Substitutions in a nanobody designed against caspase 9

Caspase 9 is the protease that initiates the mitochondrial pathway of apoptosis, and the target here is its small recruitment domain. The site is a largely helical surface where a few hydrophobic side chains lie among charged and polar ones.

Target sequence: MDEADRRLLRRCRLRLVEELQVDQLWDALLSRELFRPHMIEDIQRAGSGSRRDQARQLIIDLETRGSQALPLFISCLEDTGQDMLASFLRTNRCS

Starting nanobody: QVQLQESGGGLVQPGGSLRLSCAASGFTISNNNMYWVRQAPEKGLEWVSTIFKKEGKIYYKESVKGRFTVSRDNAKNTLYLQMNSLKPEDAAQYYCATSLEGYYYNLFAYRGQGTQVTVSS

A model of the two together, with the target as the first chain:
Amino acid sequence: MDEADRRLLRRCRLRLVEELQVDQLWDALLSRELFRPHMIEDIQRAGSGSRRDQARQLIIDLETRGSQALPLFISCLEDTGQDMLASFLRTNRCS
Amino acid sequence: QVQLQESGGGLVQPGGSLRLSCAASGFTISNNNMYWVRQAPEKGLEWVSTIFKKEGKIYYKESVKGRFTVSRDNAKNTLYLQMNSLKPEDAAQYYCATSLEGYYYNLFAYRGQGTQVTVSS
Repeated sequence: MDEADRRLLRRCRLRLVEELQVDQLWDALLSRELFRPHMIEDIQRAGSGSRRDQARQLIIDLETRGSQALPLFISCLEDTGQDMLASFLRTNRCS
Repeated sequence: QVQLQESGGGLVQPGGSLRLSCAASGFTISNNNMYWVRQAPEKGLEWVSTIFKKEGKIYYKESVKGRFTVSRDNAKNTLYLQMNSLKPEDAAQYYCATSLEGYYYNLFAYRGQGTQVTVSS
């Protein structure tokens, strides 16, 4: 992930942890090859396994997934009807 | 009693074709996201394709896109994988899989015994 995308993702971290509907994302993350099956399982088990812990771990691991990671993640949000979060990331509006 | 039975594997030469079948019982395949996955010796499961429930949008692993085609026959409750232009790297045990809504930690919780695809050079 390039530095500009990493900075955007970190700026948006609090909103993403609060608002991500991770339970709807697993199939999209897999099907767009953003994460491998073992990586998804590890994210699902992160911390207490709560939605917030899963979201936090997903954001951490996303930074390791190459130069296309943020565009692919935005596509996964759109695939799952999370268009407001996708828009915030596309427009850099996470404050 | 959820069961998946894969068949249609075999030995082919590079460039050859195979059609795999996955007969499902105990659930309706059109109501669930279905996957094709594969496992080469001493490797973990590798995702190959997804067909989403209902309208059936289909995704492929990039390395098989254009060579593999998934289809679903809802009347027979059967999933298919047409594999064309097979390469030695496609050799693996192939499984169809599903999580059936309710399994949180394993996308591939239900799968059959698999069917072997061997590509000789």

Every structure and outcome below is computed, and none has been measured in a laboratory. Residues are numbered sequentially along each chain, not by an antibody scheme. Each variant is compared with the template, the best design so far, which begins as the starting nanobody.

The first variant is Tyr59Trp + Tyr104Leu. In the binder's CDR2 loop, Tyr59 rests against target Ser31 and Arg32, while Tyr104 in CDR3 makes a backbone hydrogen bond with target Gln44. Predicted binding is far weaker than the template's. No reliable arrangement of the complex emerges, so contacts cannot explain the loss.

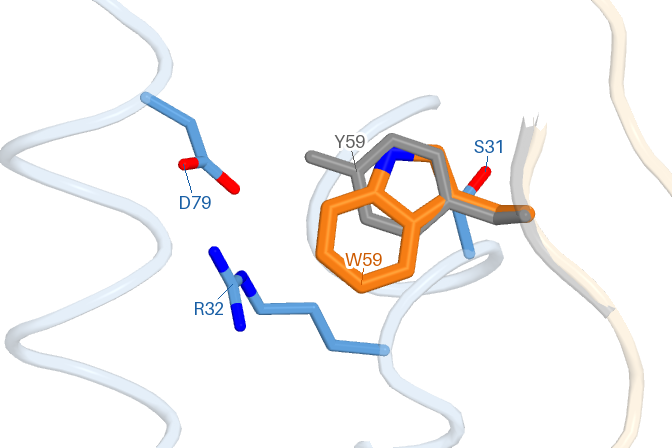
Tyr59Trp is overlaid on the template's pose near target Ser31, Arg32 and Asp79, with the old side chain gray, the new one orange and target residues blue. These views use one predicted model apiece and draw its polar contacts as dashes; the text counts only contacts that most of the models share.

Tyr105Leu + Phe108Ile replaces two CDR3 rings, the first touching target Gln44 and Arg45, the second target Leu30 and Pro37. The computed outcome is a decline in binding. The variant's placement is uncertain, and neither substitution can be blamed alone.

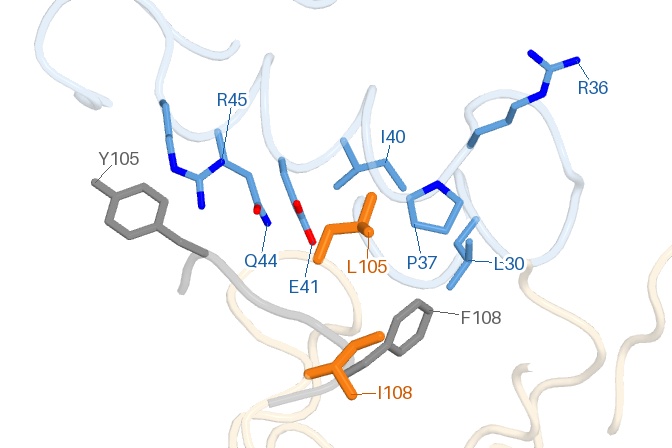
Tyr105Leu + Phe108Ile is overlaid on the template's pose near target Leu30, Pro37, Gln44 and Arg45.

In Phe52Tyr + Tyr104Ser, the CDR2 ring lying against target Asp27 gains a hydroxyl, and the tyrosine bonded to target Gln44 is again replaced. The pair is expected to weaken the complex. Without a dependable structure, the cause stays open.

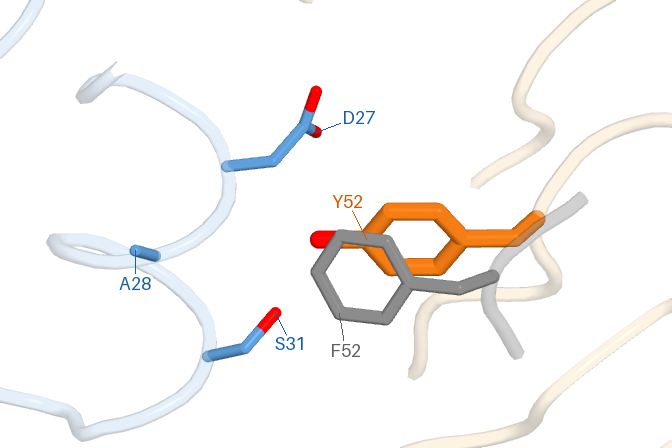
Phe52Tyr is shown with target Asp27, Ala28 and Ser31.

Thr50Ser + Leu107Tyr alters a CDR2 threonine hydrogen-bonded to target Ser31 and a CDR3 leucine seated on target Leu30 and Ile40. Modelled binding is severely impaired. The new contacts are unresolved, though tyrosine may be too bulky for that hydrophobic patch.

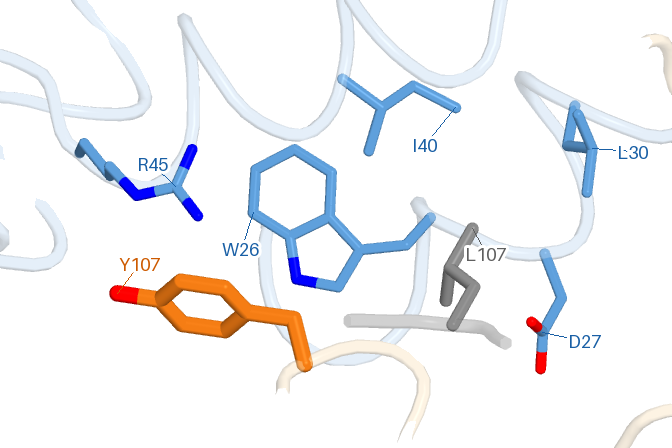
Leu107Tyr is overlaid on the template's pose near target Trp26, Leu30 and Ile40.

Tyr59Lys + Asn106Leu changes the tyrosine beside target Ser31 and Arg32, and a CDR3 asparagine that only grazes target Glu41 and Gln44. Predicted binding is far stronger, and this variant becomes the template. Lys59 keeps the Ser31 contact, while Leu106 lies against target Gln44 and Arg45, plausibly covering the nonpolar stems of their side chains. The binder also shifts: its Leu45 reaches target Pro37, its Leu107 gains a backbone hydrogen bond with Gln44, and its Thr50 loses the bond to Ser31. Binder Lys57 moves away from Arg32, which may relieve charge repulsion.

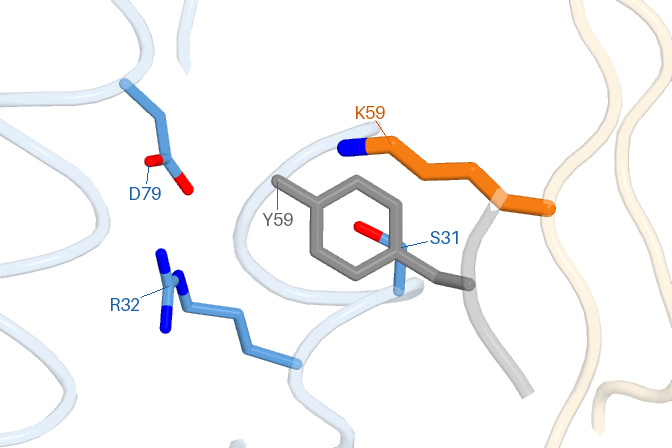
Tyr59Lys is shown with target Ser31, Arg32 and Asp79.

Tyr105His + Phe108Leu acts on this new template, where Tyr105 has a backbone hydrogen bond with target Gln44 and Phe108 touches target Leu30, Pro37 and Glu41. The computed outcome is a large improvement, and both substitutions join the template. His105 retains the Gln44 bond, and Leu108 stays on Pro37 while adding a backbone hydrogen bond with Glu41. Binder Leu106 now reaches Glu41, Leu107 reaches Pro37, and framework Leu45 gains a backbone hydrogen bond with target Arg36. The smaller side chains may together let the loop settle closer.

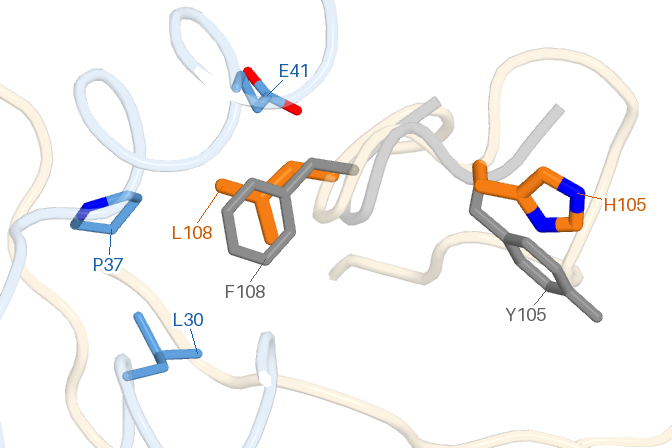
Tyr105His + Phe108Leu is shown with target Leu30, Pro37 and Glu41.

Next comes Tyr35His + Leu107Thr. Tyr35 in CDR1 hydrogen-bonds to target Asp27 and touches target Leu30, while Leu107 covers target Leu30, Pro37 and Ile40. The pair is expected to weaken the complex. His35 preserves the tyrosine's contacts, but Thr107 trades the hydrophobic patch for contact with target Trp26 and an extra hydrogen bond to target Gln44. The framework also loses its bonds to target Arg36. The added polar bond probably cannot repay these losses.

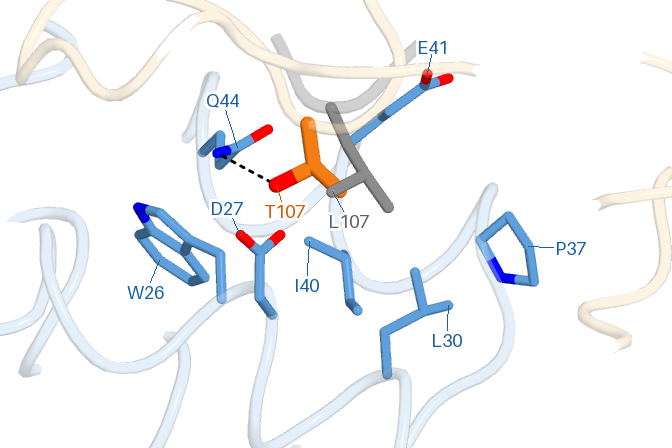
Leu107Thr is shown with target Trp26, Leu30, Pro37, Ile40 and Gln44.

Leu106Tyr + Leu107Tyr replaces the leucine on target Glu41, Gln44 and Arg45 along with its neighbor on the hydrophobic patch. Modelled binding is greatly impaired. No trustworthy structure results, so crowding by the two rings is only a possibility.

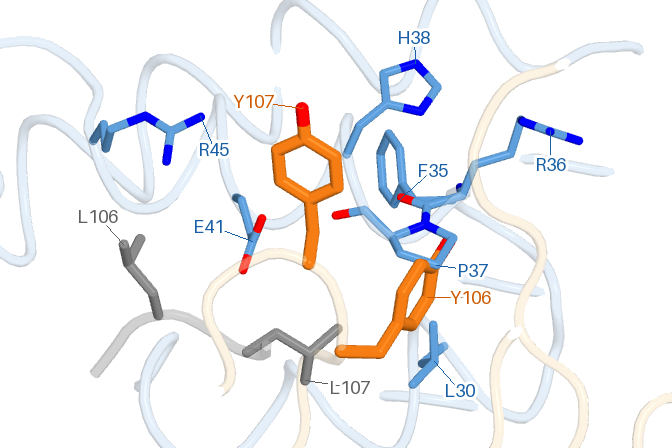
Leu106Tyr + Leu107Tyr is overlaid on the template's pose near target Leu30, Pro37, Glu41 and Arg45.

Lys53Glu + Leu106Asp changes a CDR2 lysine with no lasting target contact and the leucine beside target Glu41, Gln44 and Arg45. Predicted binding is far weaker than the template's. The complex is poorly defined, but aspartate offers little nonpolar surface and might be repelled by Glu41.

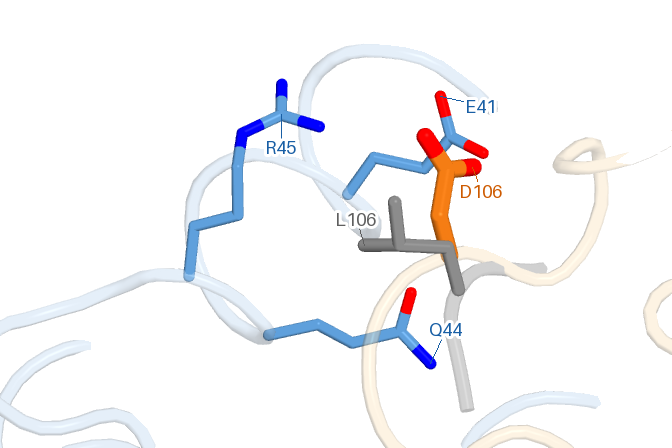
Leu106Asp is overlaid on the template's pose near target Glu41, Gln44 and Arg45.

His105Asn + Leu106Asn replaces the histidine bonded to target Gln44 and returns the leucine spanning target Glu41, Gln44 and Arg45 to its starting identity. The computed outcome is a steep decline. Both asparagines merely brush the target, binder Leu107 leaves target Pro37, and binder Leu45 loses its bond to target Arg36. Nonpolar packing at 106 may therefore help hold the surrounding interface in place.

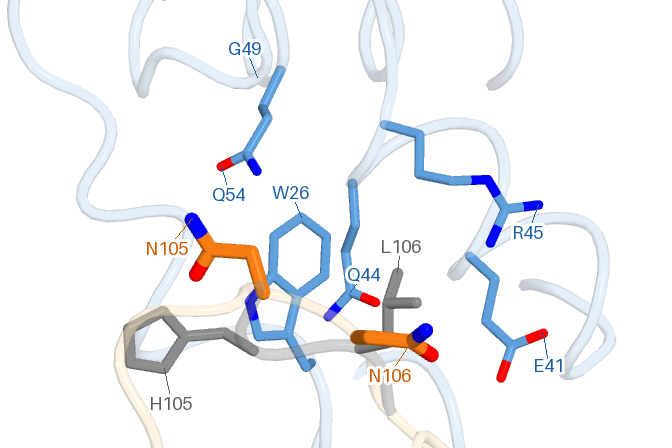
His105Asn + Leu106Asn is shown with target Glu41, Gln44, Arg45, Gly49 and Gln54.

Lys59Tyr + Leu107Met restores tyrosine where lysine touches target Ser31 and lengthens the side chain on target Leu30, Pro37 and Ile40. The pair is expected to weaken the complex greatly. The binder cannot be placed reliably, and the reversion, methionine's flexible unbranched shape, or both could be responsible.

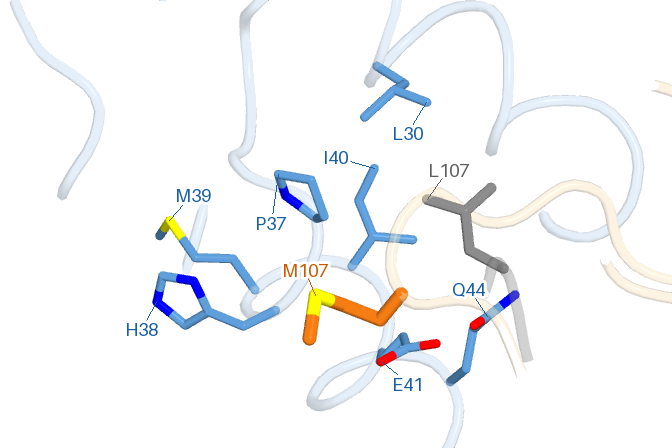
Leu107Met is overlaid on the template's pose near target Leu30, Pro37 and Ile40.

Asn33Glu + Tyr35Arg puts charges at two CDR1 positions that hydrogen-bond to target Asp27. Modelled binding is sharply impaired. Although the contacts are uncertain, glutamate could repel Asp27, and arginine may be a poor substitute for a ring against target Leu30.

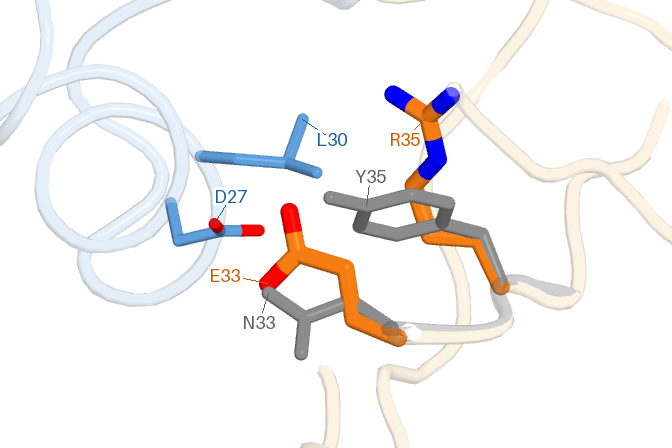
Asn33Glu + Tyr35Arg is overlaid on the template's pose near target Asp27 and Leu30.

Leu100Gly + His105Tyr removes a CDR3 side chain with no persistent target contact and reverts the histidine bonded to target Gln44. Predicted binding is about level with that of the template, which is kept. Gly100 likewise makes no lasting contact, Tyr105 only skims Gln44, and binder Leu107 loses target Pro37. This hints that Phe108Leu mattered more than Tyr105His in their joint gain, though the glycine clouds the comparison.

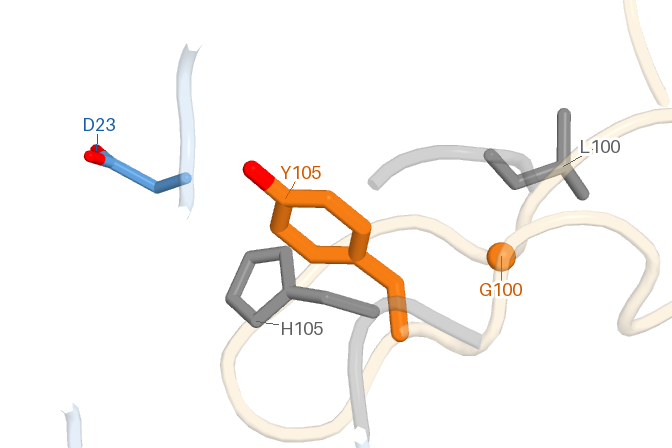
Leu100Gly + His105Tyr is shown with target Asp23.

Asn33Pro + Leu106Tyr changes the asparagine bonded to target Asp27 and the leucine on target Glu41, Gln44 and Arg45. The computed outcome is a large decline. Pro33, which cannot donate a hydrogen bond, no longer holds Asp27. Tyr106 keeps Gln44 and Arg45 but misses Glu41, and binder Leu107 slips off target Pro37. Losses in both loops probably contribute.

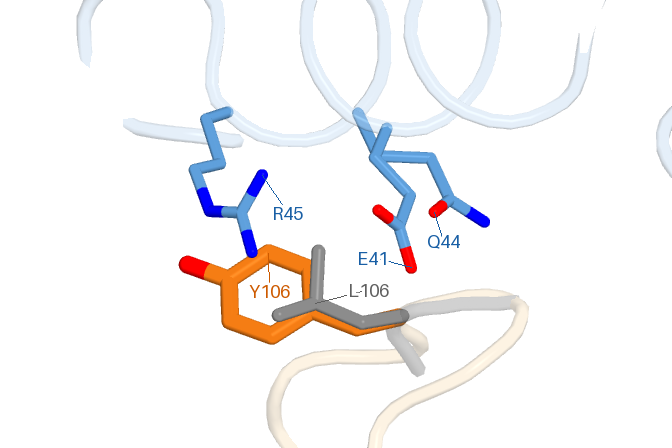
Leu106Tyr is shown with target Glu41, Gln44 and Arg45.

His105Phe + Ala109Val replaces the histidine bonded to target Gln44 and a CDR3 alanine in faint contact with target Glu41. The pair is expected to weaken the complex severely. The binder shifts, leaving Phe105 without a steady partner and Val109 just grazing target Met84. Binder Leu45, Leu106 and Leu107 lose their links to target Arg36, Glu41 and Leu30, respectively. Since tyrosine appears tolerated at 105, valine's added bulk is a plausible cause, but an unproven one.

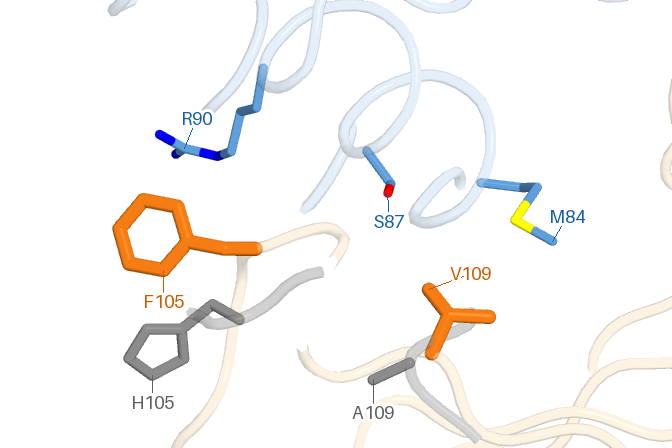
His105Phe + Ala109Val is shown near target Met84, Ser87 and Arg90, with the template overlaid on the variant's pose.

Tyr35Lys + Leu106Ile changes the ring on target Asp27 and Leu30 and the leucine on target Glu41, Gln44 and Arg45. Predicted binding is far weaker than the template's. No clear structure explains this, but a positive charge placed near Asp27 seems insufficient to offset the lost ring, the altered branching at 106, or both.

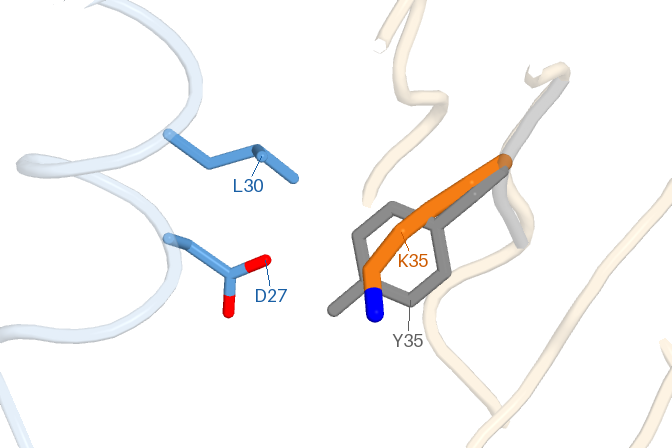
Tyr35Lys is overlaid on the template's pose near target Asp27 and Leu30.

The best design overall carries Tyr59Lys + Tyr105His + Asn106Leu + Phe108Leu. Its interface is modelled with confidence, and its predicted binding is far stronger than the starting nanobody's.

Final sequence: QVQLQESGGGLVQPGGSLRLSCAASGFTISNNNMYWVRQAPEKGLEWVSTIFKKEGKIKYKESVKGRFTVSRDNAKNTLYLQMNSLKPEDAAQYYCATSLEGYYHLLLAYRGQGTQVTVSS

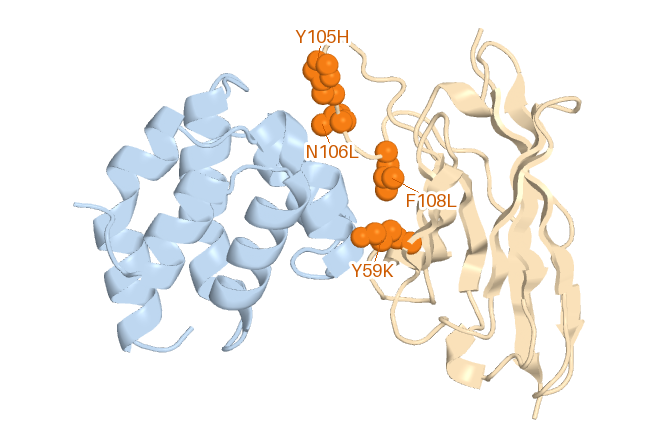
The whole complex is shown with the target pale blue, the binder pale orange and the side chains that differ from the start as orange spheres.

Against this target, the predictions favor a run of leucines in CDR3: Leu106 along target Glu41, Gln44 and Arg45, Leu107 on target Leu30, Pro37 and Ile40, and Leu108 on Pro37. Backbone hydrogen bonds with Glu41 and Gln44 secure the loop, and position 105 appears to accept histidine or tyrosine. Target Asp27 seems best served by the binder's neutral donors Asn33 and Tyr35, with Phe52 alongside, while the favored designs carry Lys59 beside target Ser31. The framework contributes through positions that were never varied: Trp47 packs against the site, Gly44 and Leu45 bond with target Arg36, and Lys61 forms a salt bridge with target Glu33.

Because the substitutions all come in pairs, each single-position preference is an inference. With that caution, the predictions argue against charges at binder positions 33 and 35, aromatic rings at 59, added bulk at 109, and any replacement tried for Leu106 or Leu107, even a seemingly conservative isoleucine or methionine.